Side-chain replacements in a nanobody against ribosomal protein uL29

The target is the large ribosomal subunit protein uL29 from Candidatus Roizmanbacteria. Its binding site is mostly helical and mixes aliphatic side chains with charged ones. All structures and binding effects described here come from computation, and none has been measured.

Target sequence: MRKIINEIKKKSITELENETVNLRNELAKLKLESAVNQVKDTNIIMKKRKELAVVLTILGQKKEIEKINNLNETS

Starting nanobody sequence: QVQLQESGGGLVQAGGSLRLSCTASGRTLALSSVGWFRQAPGKEREFVATVGVILGATDYADSVKGRFTISRDNAKNTVYLQMNSLKPEDTAVYYCAASEGLYLERPSEADYWGQGTQVTVSS

The two are predicted to dock like this:
Amino acid sequence: MRKIINEIKKKSITELENETVNLRNELAKLKLESAVNQVKDTNIIMKKRKELAVVLTILGQKKEIEKINNLNETS
Amino acid sequence: QVQLQESGGGLVQAGGSLRLSCTASGRTLALSSVGWFRQAPGKEREFVATVGVILGATDYADSVKGRFTISRDNAKNTVYLQMNSLKPEDTAVYYCAASEGLYLERPSEADYWGQGTQVTVSS
Repeated sequence: MRKIINEIKKKSITELENETVNLRNELAKLKLESAVNQVKDTNIIMKKRKELAVVLTILGQKKEIEKINNLNETS
Repeated sequence: QVQLQESGGGLVQAGGSLRLSCTASGRTLALSSVGWFRQAPGKEREFVATVGVILGATDYADSVKGRFTISRDNAKNTVYLQMNSLKPEDTAVYYCAASEGLYLERPSEADYWGQGTQVTVSS
């Protein structure tokens, strides 16, 4: 278990959502640069996708917990 | 193909403060984490602090937590280590390190190293 992942999990849903937008924008820029300038960025693009996947996984987990808590409010 | 340049080391009295800088150049988009390690004479290189690209998440060695702060200025490709409440046991050569992987908590995870900067804390 990595301590840095635990630090990411402490971030709010809003902070994590903003990070997904940021990472998707970075991915779009890298893909455009690769297409226009013939830059071989496939390794970097795959790294950014892995970073986005980590954020999306944590975000999904936190939203699942929030959904459960909201259901408990009505019981 | 990343070069790391440290600066800011020196001699300081116990209780004092010092700020180290690490500037990265070259293929910096490949980096996913940057951090600091230190090595005292006769000891192994040890983890001090790291900052990652995901939300700027940080982690610290227990011995420096609360006293040291790592931060990043993406506009300058520069990472800082603010060292407060310095103790003689903080005396070491401080190395900037960078990794293409998400994790930089062990020396074996570093892909790039700086040359090191001496920090000496007198009692």

Residues are numbered sequentially along each chain, not by an antibody scheme. Initially, the binder's CDR1 meets target I44 and E51, CDR2 lies across a surface including I4, I8 and E19, and CDR3 reaches R2, I4, I5 and K47. Replacements always refer to the binder. Each trial is compared with the working design, the best so far, which changes only when stated.

Trial 1. L102V, Y103L and E109I alter CDR3, where L102 grazes target E51 and V54, Y103 rests against target R2, I4 and I5, and E109 forms a salt bridge with R2. The combination is predicted to weaken binding greatly. No reliable pose emerges. Losing both the aromatic ring and an acid beside R2 may contribute, but the effects cannot be separated.

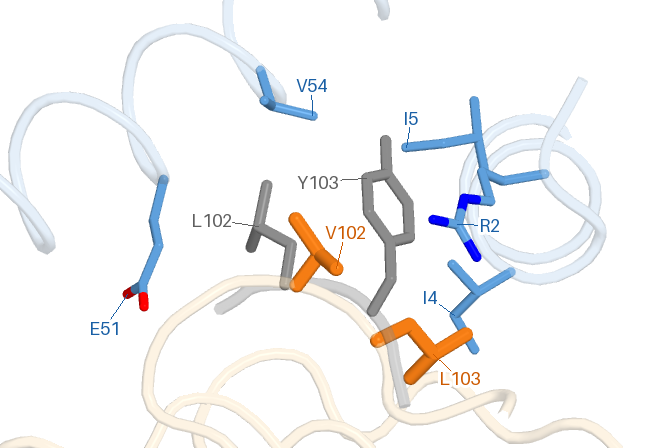
Y103L and L102V laid onto the earlier design's pose, with old side chains gray, new ones orange and target R2, I4, I5, E51 and V54 blue. Here and below, any dashes link polar atoms that lie close in one sampled model; the text follows the consensus of the predictions, so the two can differ.

Trial 2. R27N replaces a CDR1 arginine lying against target I44. It comes with L102F, at the light contact with target E51 and V54, and E109Y, at the salt bridge to target R2. Predicted binding is much weaker. The placement is uncertain, so no individual replacement can be blamed.

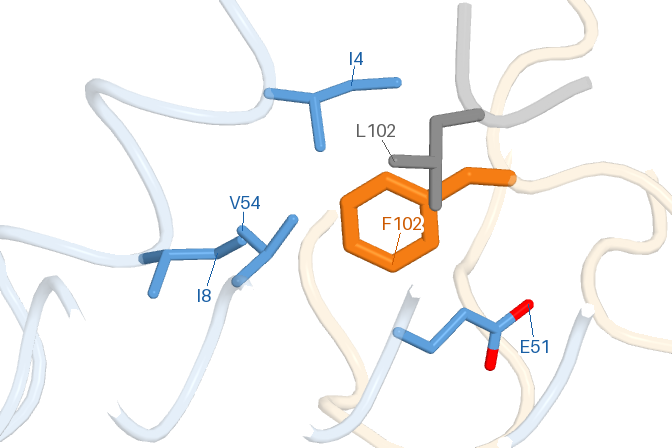
L102F with target I4, I8, E51 and V54.

Trial 3. L102V alone shortens the leucine that brushes target E51 and V54. This is predicted to weaken binding. The model finds no dependable pose, and so slight an original contact does not explain the loss in this background.

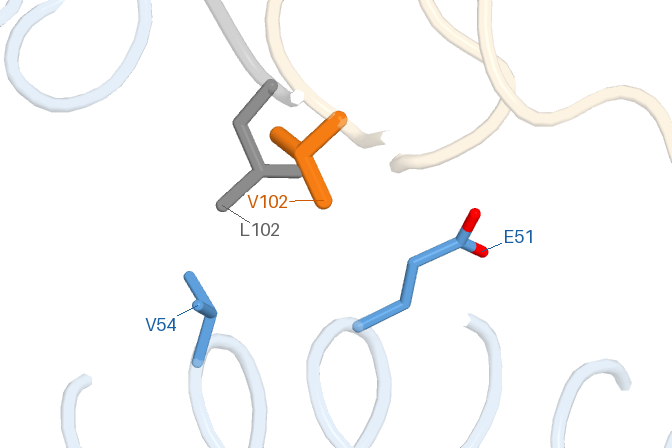
L102V with target E51 and V54.

Trial 4. Y103G removes the ring that covers target R2, I4 and I5. A large weakening of binding is predicted, with no well-defined pose. The tyrosine probably anchors CDR3 by burying the isoleucines and the arginine's stem, which glycine cannot do. Glycine may also loosen the loop.

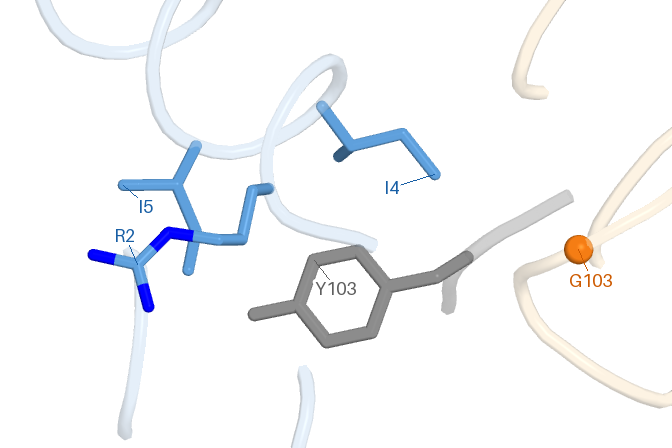
Y103G with target R2, I4 and I5.

Trial 5. D59S changes a CDR2 aspartate lying against target K3. In CDR3, G101S and L102S change residues that only skim target K47 and target E51 and V54, respectively. Together they are predicted to weaken binding sharply. The pose is unresolved, and the former contacts do not identify a cause.

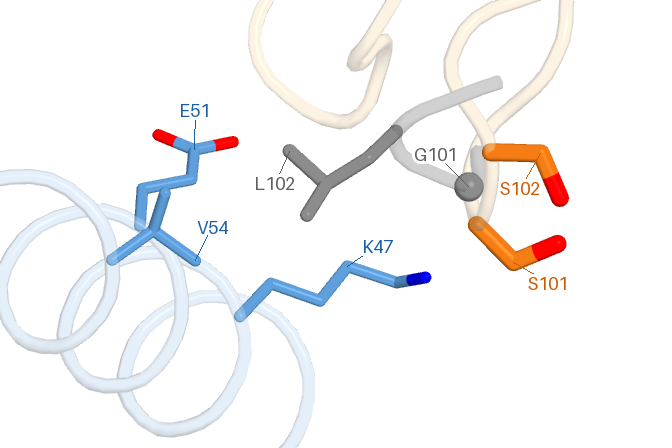
L102S and G101S laid onto the earlier design's pose, with target K47, E51 and V54.

Trial 6. D59L exchanges the aspartate beside target K3 for a nonpolar residue of similar shape. The replacement is predicted to strengthen binding and enters the working design. L59 keeps the contact with K3. Since the aspartate made no salt bridge, leucine may simply be a better partner for the lysine's hydrocarbon stem.

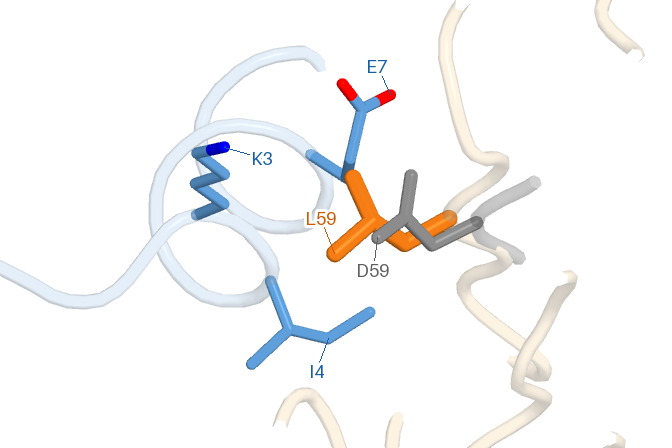
D59L with target K3, I4 and E7.

Trial 7. I54F enlarges a CDR2 residue nestled among target I8, E51, V54 and V55. Alongside it, T58N alters a marginal contact with target I4 and E7, and E109Y removes an acid paired with target R2. Binding is predicted to weaken substantially, and no trustworthy pose results. Crowding by the phenylalanine and loss of the charge pair are both plausible causes.

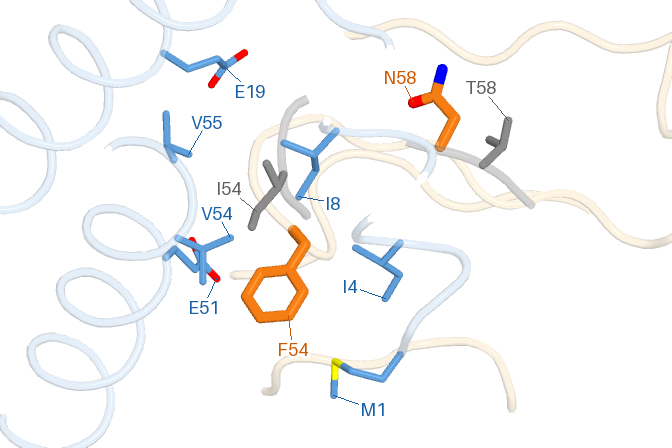
I54F and T58N with target M1, I4, I8, E19, E51, V54 and V55.

Trial 8. L29M, I54L and L59Q are combined. Binder L29 lightly touches target I44 and K47, I54 sits among target I8, E51, V54 and V55, and L59 meets target K3. The prediction is weaker binding. Binder M29 reaches target L30, L54 loses target V54, and Q59 stays against K3. Farther away, binder E105 and E109 lose their salt bridges to target R2, which may outweigh the new contact.

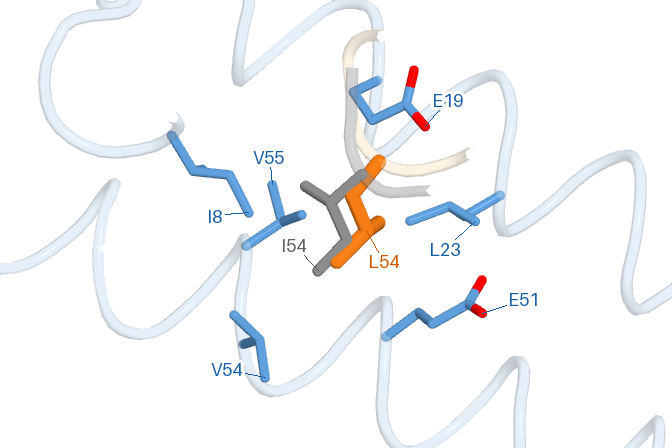
I54L with target I8, E19, L23, E51, V54 and V55.

Trial 9. L29S changes the CDR1 leucine grazing target I44 and K47. In CDR2, G52L adds a side chain where there is no steady contact, and L55V shortens one lying against target K11, L16 and E19. The set is predicted to strengthen binding greatly and becomes the working design. Binder L52 now covers target I4 and I8, while V55 contacts I8 and K11 and makes a backbone hydrogen bond to K11. Binder S29 lies loosely near target E26, L30, E33 and K48.

Unchanged residues also find new partners: binder I54 leaves target I8, E51 and V54 for N22 and L23, and binder L31 gains a backbone hydrogen bond to target K48. The loops appear to reseat around added nonpolar contact, although no single replacement can be credited.

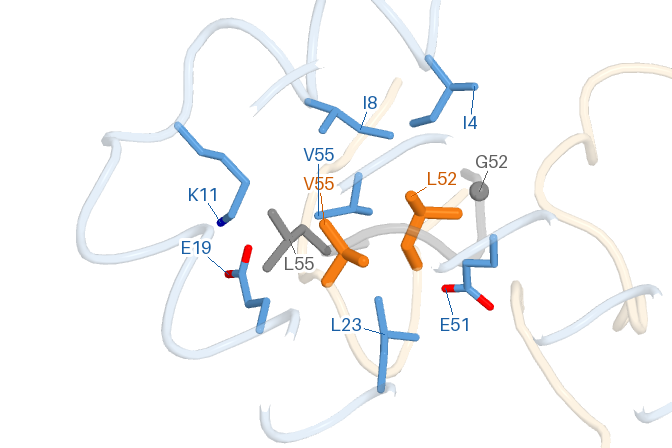
L55V and G52L with target I4, I8, K11, E19, L23, E51 and V55.

Trial 10. L52M, V55H and Y103I change the residues covering target I4 and I8, I8 and K11, and R2, I4 and I5, respectively. The model predicts greatly weakened binding. M52 keeps its partners, H55 adds a hydrogen bond to target E19, and binder R27 gains contact with target L30 and E33. However, I103 retains only R2, and binder A57 loses target I8. Uncovering the isoleucines probably costs more than these gains return, consistent with trial 4.

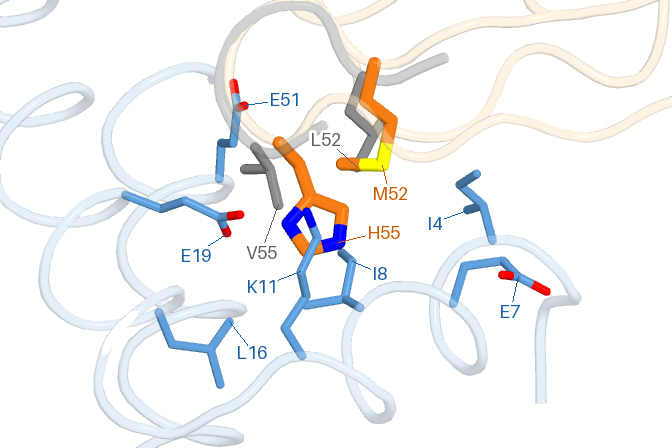
V55H and L52M with target I4, E7, I8, K11, L16, E19 and E51.

Trial 11. A30S, I54V, E100Q and L102V span all three loops. Binder A30 touches target I44, I54 meets target N22, L23 and E26, E100 forms a salt bridge with target K47, and L102 lies against target E51 and V54. Stronger binding is predicted, and all four are carried forward. Binder S30 keeps I44, V54 keeps N22 and L23, and V102 keeps E51, while Q100 lies along K47 and hydrogen bonds to it. These contacts do not clearly explain the gain. L102V was unfavorable alone in trial 3, so either the new setting accommodates it or its companions compensate.

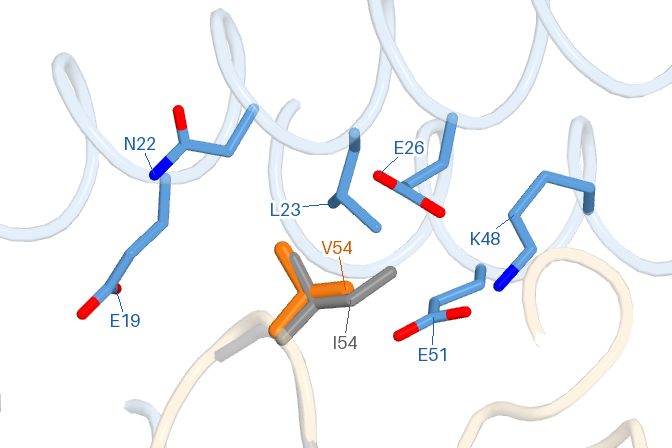
I54V with target E19, N22, L23, E26, K48 and E51.

Trial 12. S30T, V55G, A57S and T58S are introduced. Binder S30 contacts target I44, V55 contacts I8 and K11, A57 contacts E7 and I8, and T58 skims I4 and E7. This variant is predicted to weaken binding. T30 and S58 keep similar contacts, and G55 retains the backbone bond to K11, but neither G55 nor S57 covers I8. Binder S29 also trades its contacts with target E26, L30 and K48 for a hydrogen bond to E33. Reduced burial of I8 is a likely contributor.

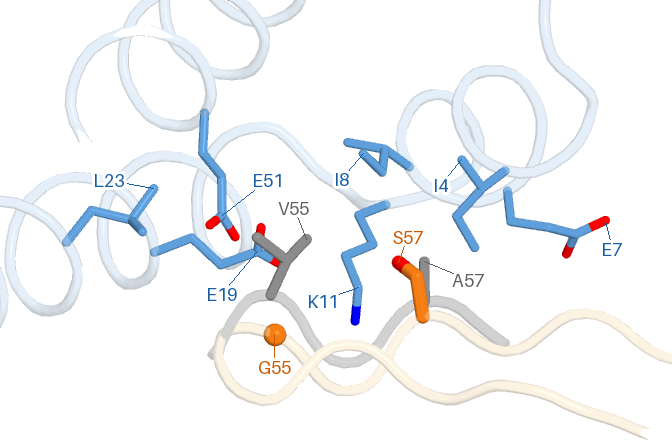
V55G and A57S with target I4, E7, I8, K11, E19, L23 and E51.

Trial 13. L31R, L52I, L59Y and E105D alter, in order, the residue whose backbone bonds to target K48, the leucine over target I4 and I8, the leucine against target K3, and an acid paired with target R2. Predicted binding weakens severely. With no credible pose and so many contacts altered together, the cause remains open.

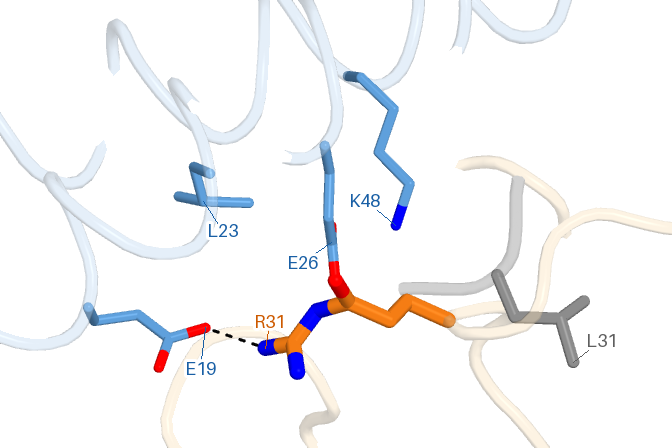
L31R with target E19, L23, E26 and K48.

Trial 14. R106D reverses the charge of a CDR3 arginine close to the like-charged target R2. Predicted binding is essentially unchanged, and the working design keeps R106. D106 makes no steady contact with the target, suggesting that this position is peripheral and any repulsion is minor.

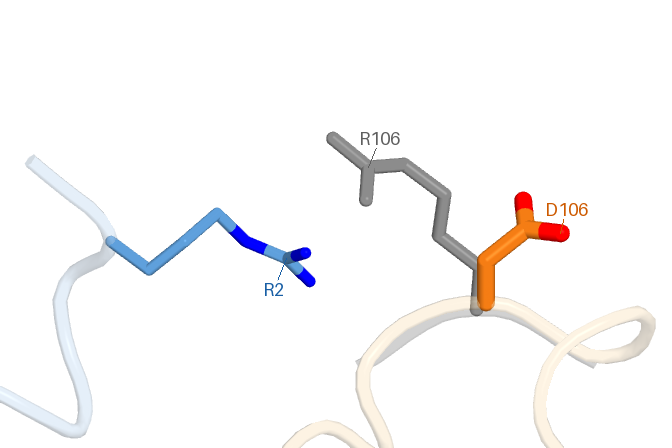
R106D with target R2.

Trial 15. S30Y and V102R enlarge the residues against target I44 and E51, respectively. E105D shortens an acid paired with target R2, and R106Q neutralizes the nearby like charge. The group is predicted to weaken binding markedly and yields no settled pose. The larger side chains may not fit, or the aspartate may fall short of R2.

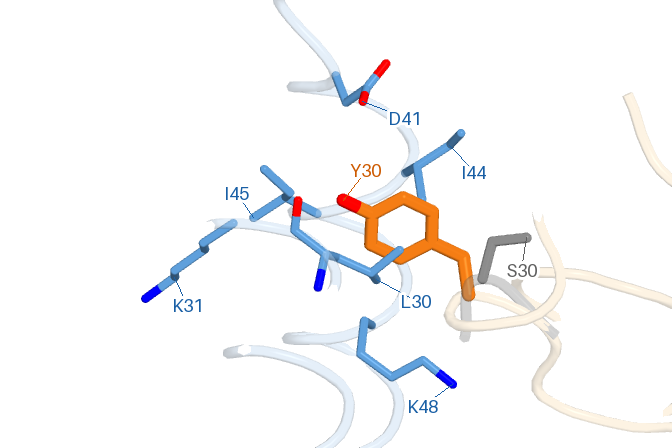
S30Y laid onto the earlier design's pose, with target L30, K31, D41, I44, I45 and K48.

Trial 16. L31E places an acid at the CDR1 position whose backbone hydrogen bonds to target K48. Binding is predicted to weaken. E31 loses that bond and only brushes the lysine, forming no salt bridge. The leucine may help hold the backbone in place, a role that a charged side chain seems to fill poorly.

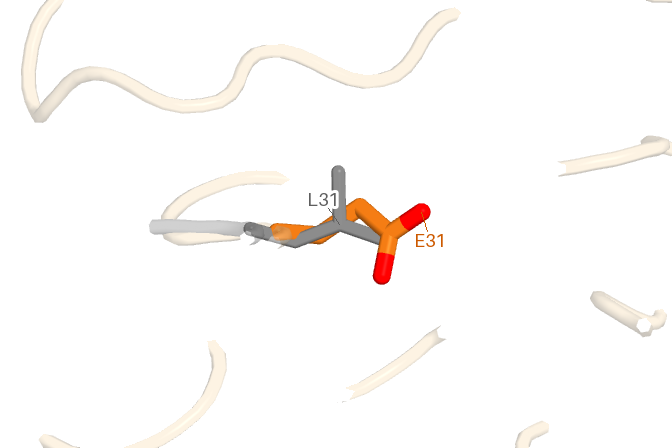
Close-up of L31E, with no target residue near enough to be drawn.

The best design overall comes from trial 11 and carries L29S, A30S, G52L, I54V, L55V, D59L, E100Q and L102V. It is predicted to bind much more strongly than the starting nanobody, and its interface is modelled with confidence.

Final sequence: QVQLQESGGGLVQAGGSLRLSCTASGRTSSLSSVGWFRQAPGKEREFVATVLVVVGATLYADSVKGRFTISRDNAKNTVYLQMNSLKPEDTAVYYCAASQGVYLERPSEADYWGQGTQVTVSS

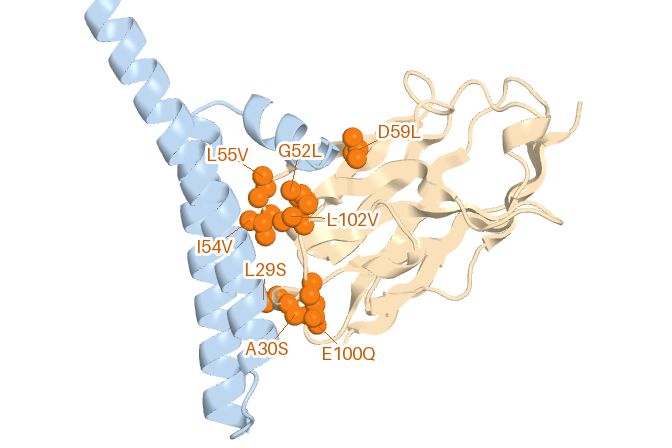
The whole final complex, with the target pale blue, the binder pale orange and side chains that differ from the start shown as orange spheres.

The predictions favor nonpolar coverage of target I4, I5 and I8, supplied by binder Y103, L52, V55 and A57, with L59 against target K3 and a compact aliphatic residue at binder position 54 against target N22 and L23. Around this core, the favored design has acids at binder positions 105 and 109 for target R2, R27 for target E33 and D41, and Q100 for target K47. Small polar residues, binder S29 and S32, hydrogen bond to target E26 and E51, while the backbone at binder L31 and V55 engages target K48 and K11.

The clearest changes to avoid are removing the ring at binder position 103 and placing an acid at 31. Combinations that uncover target I8, disturb the acids facing target R2, or add bulk at binder positions 30, 54 or 102 are also disfavored, though their individual effects are not isolated. Reversing the charge at binder position 106 offers no predicted benefit.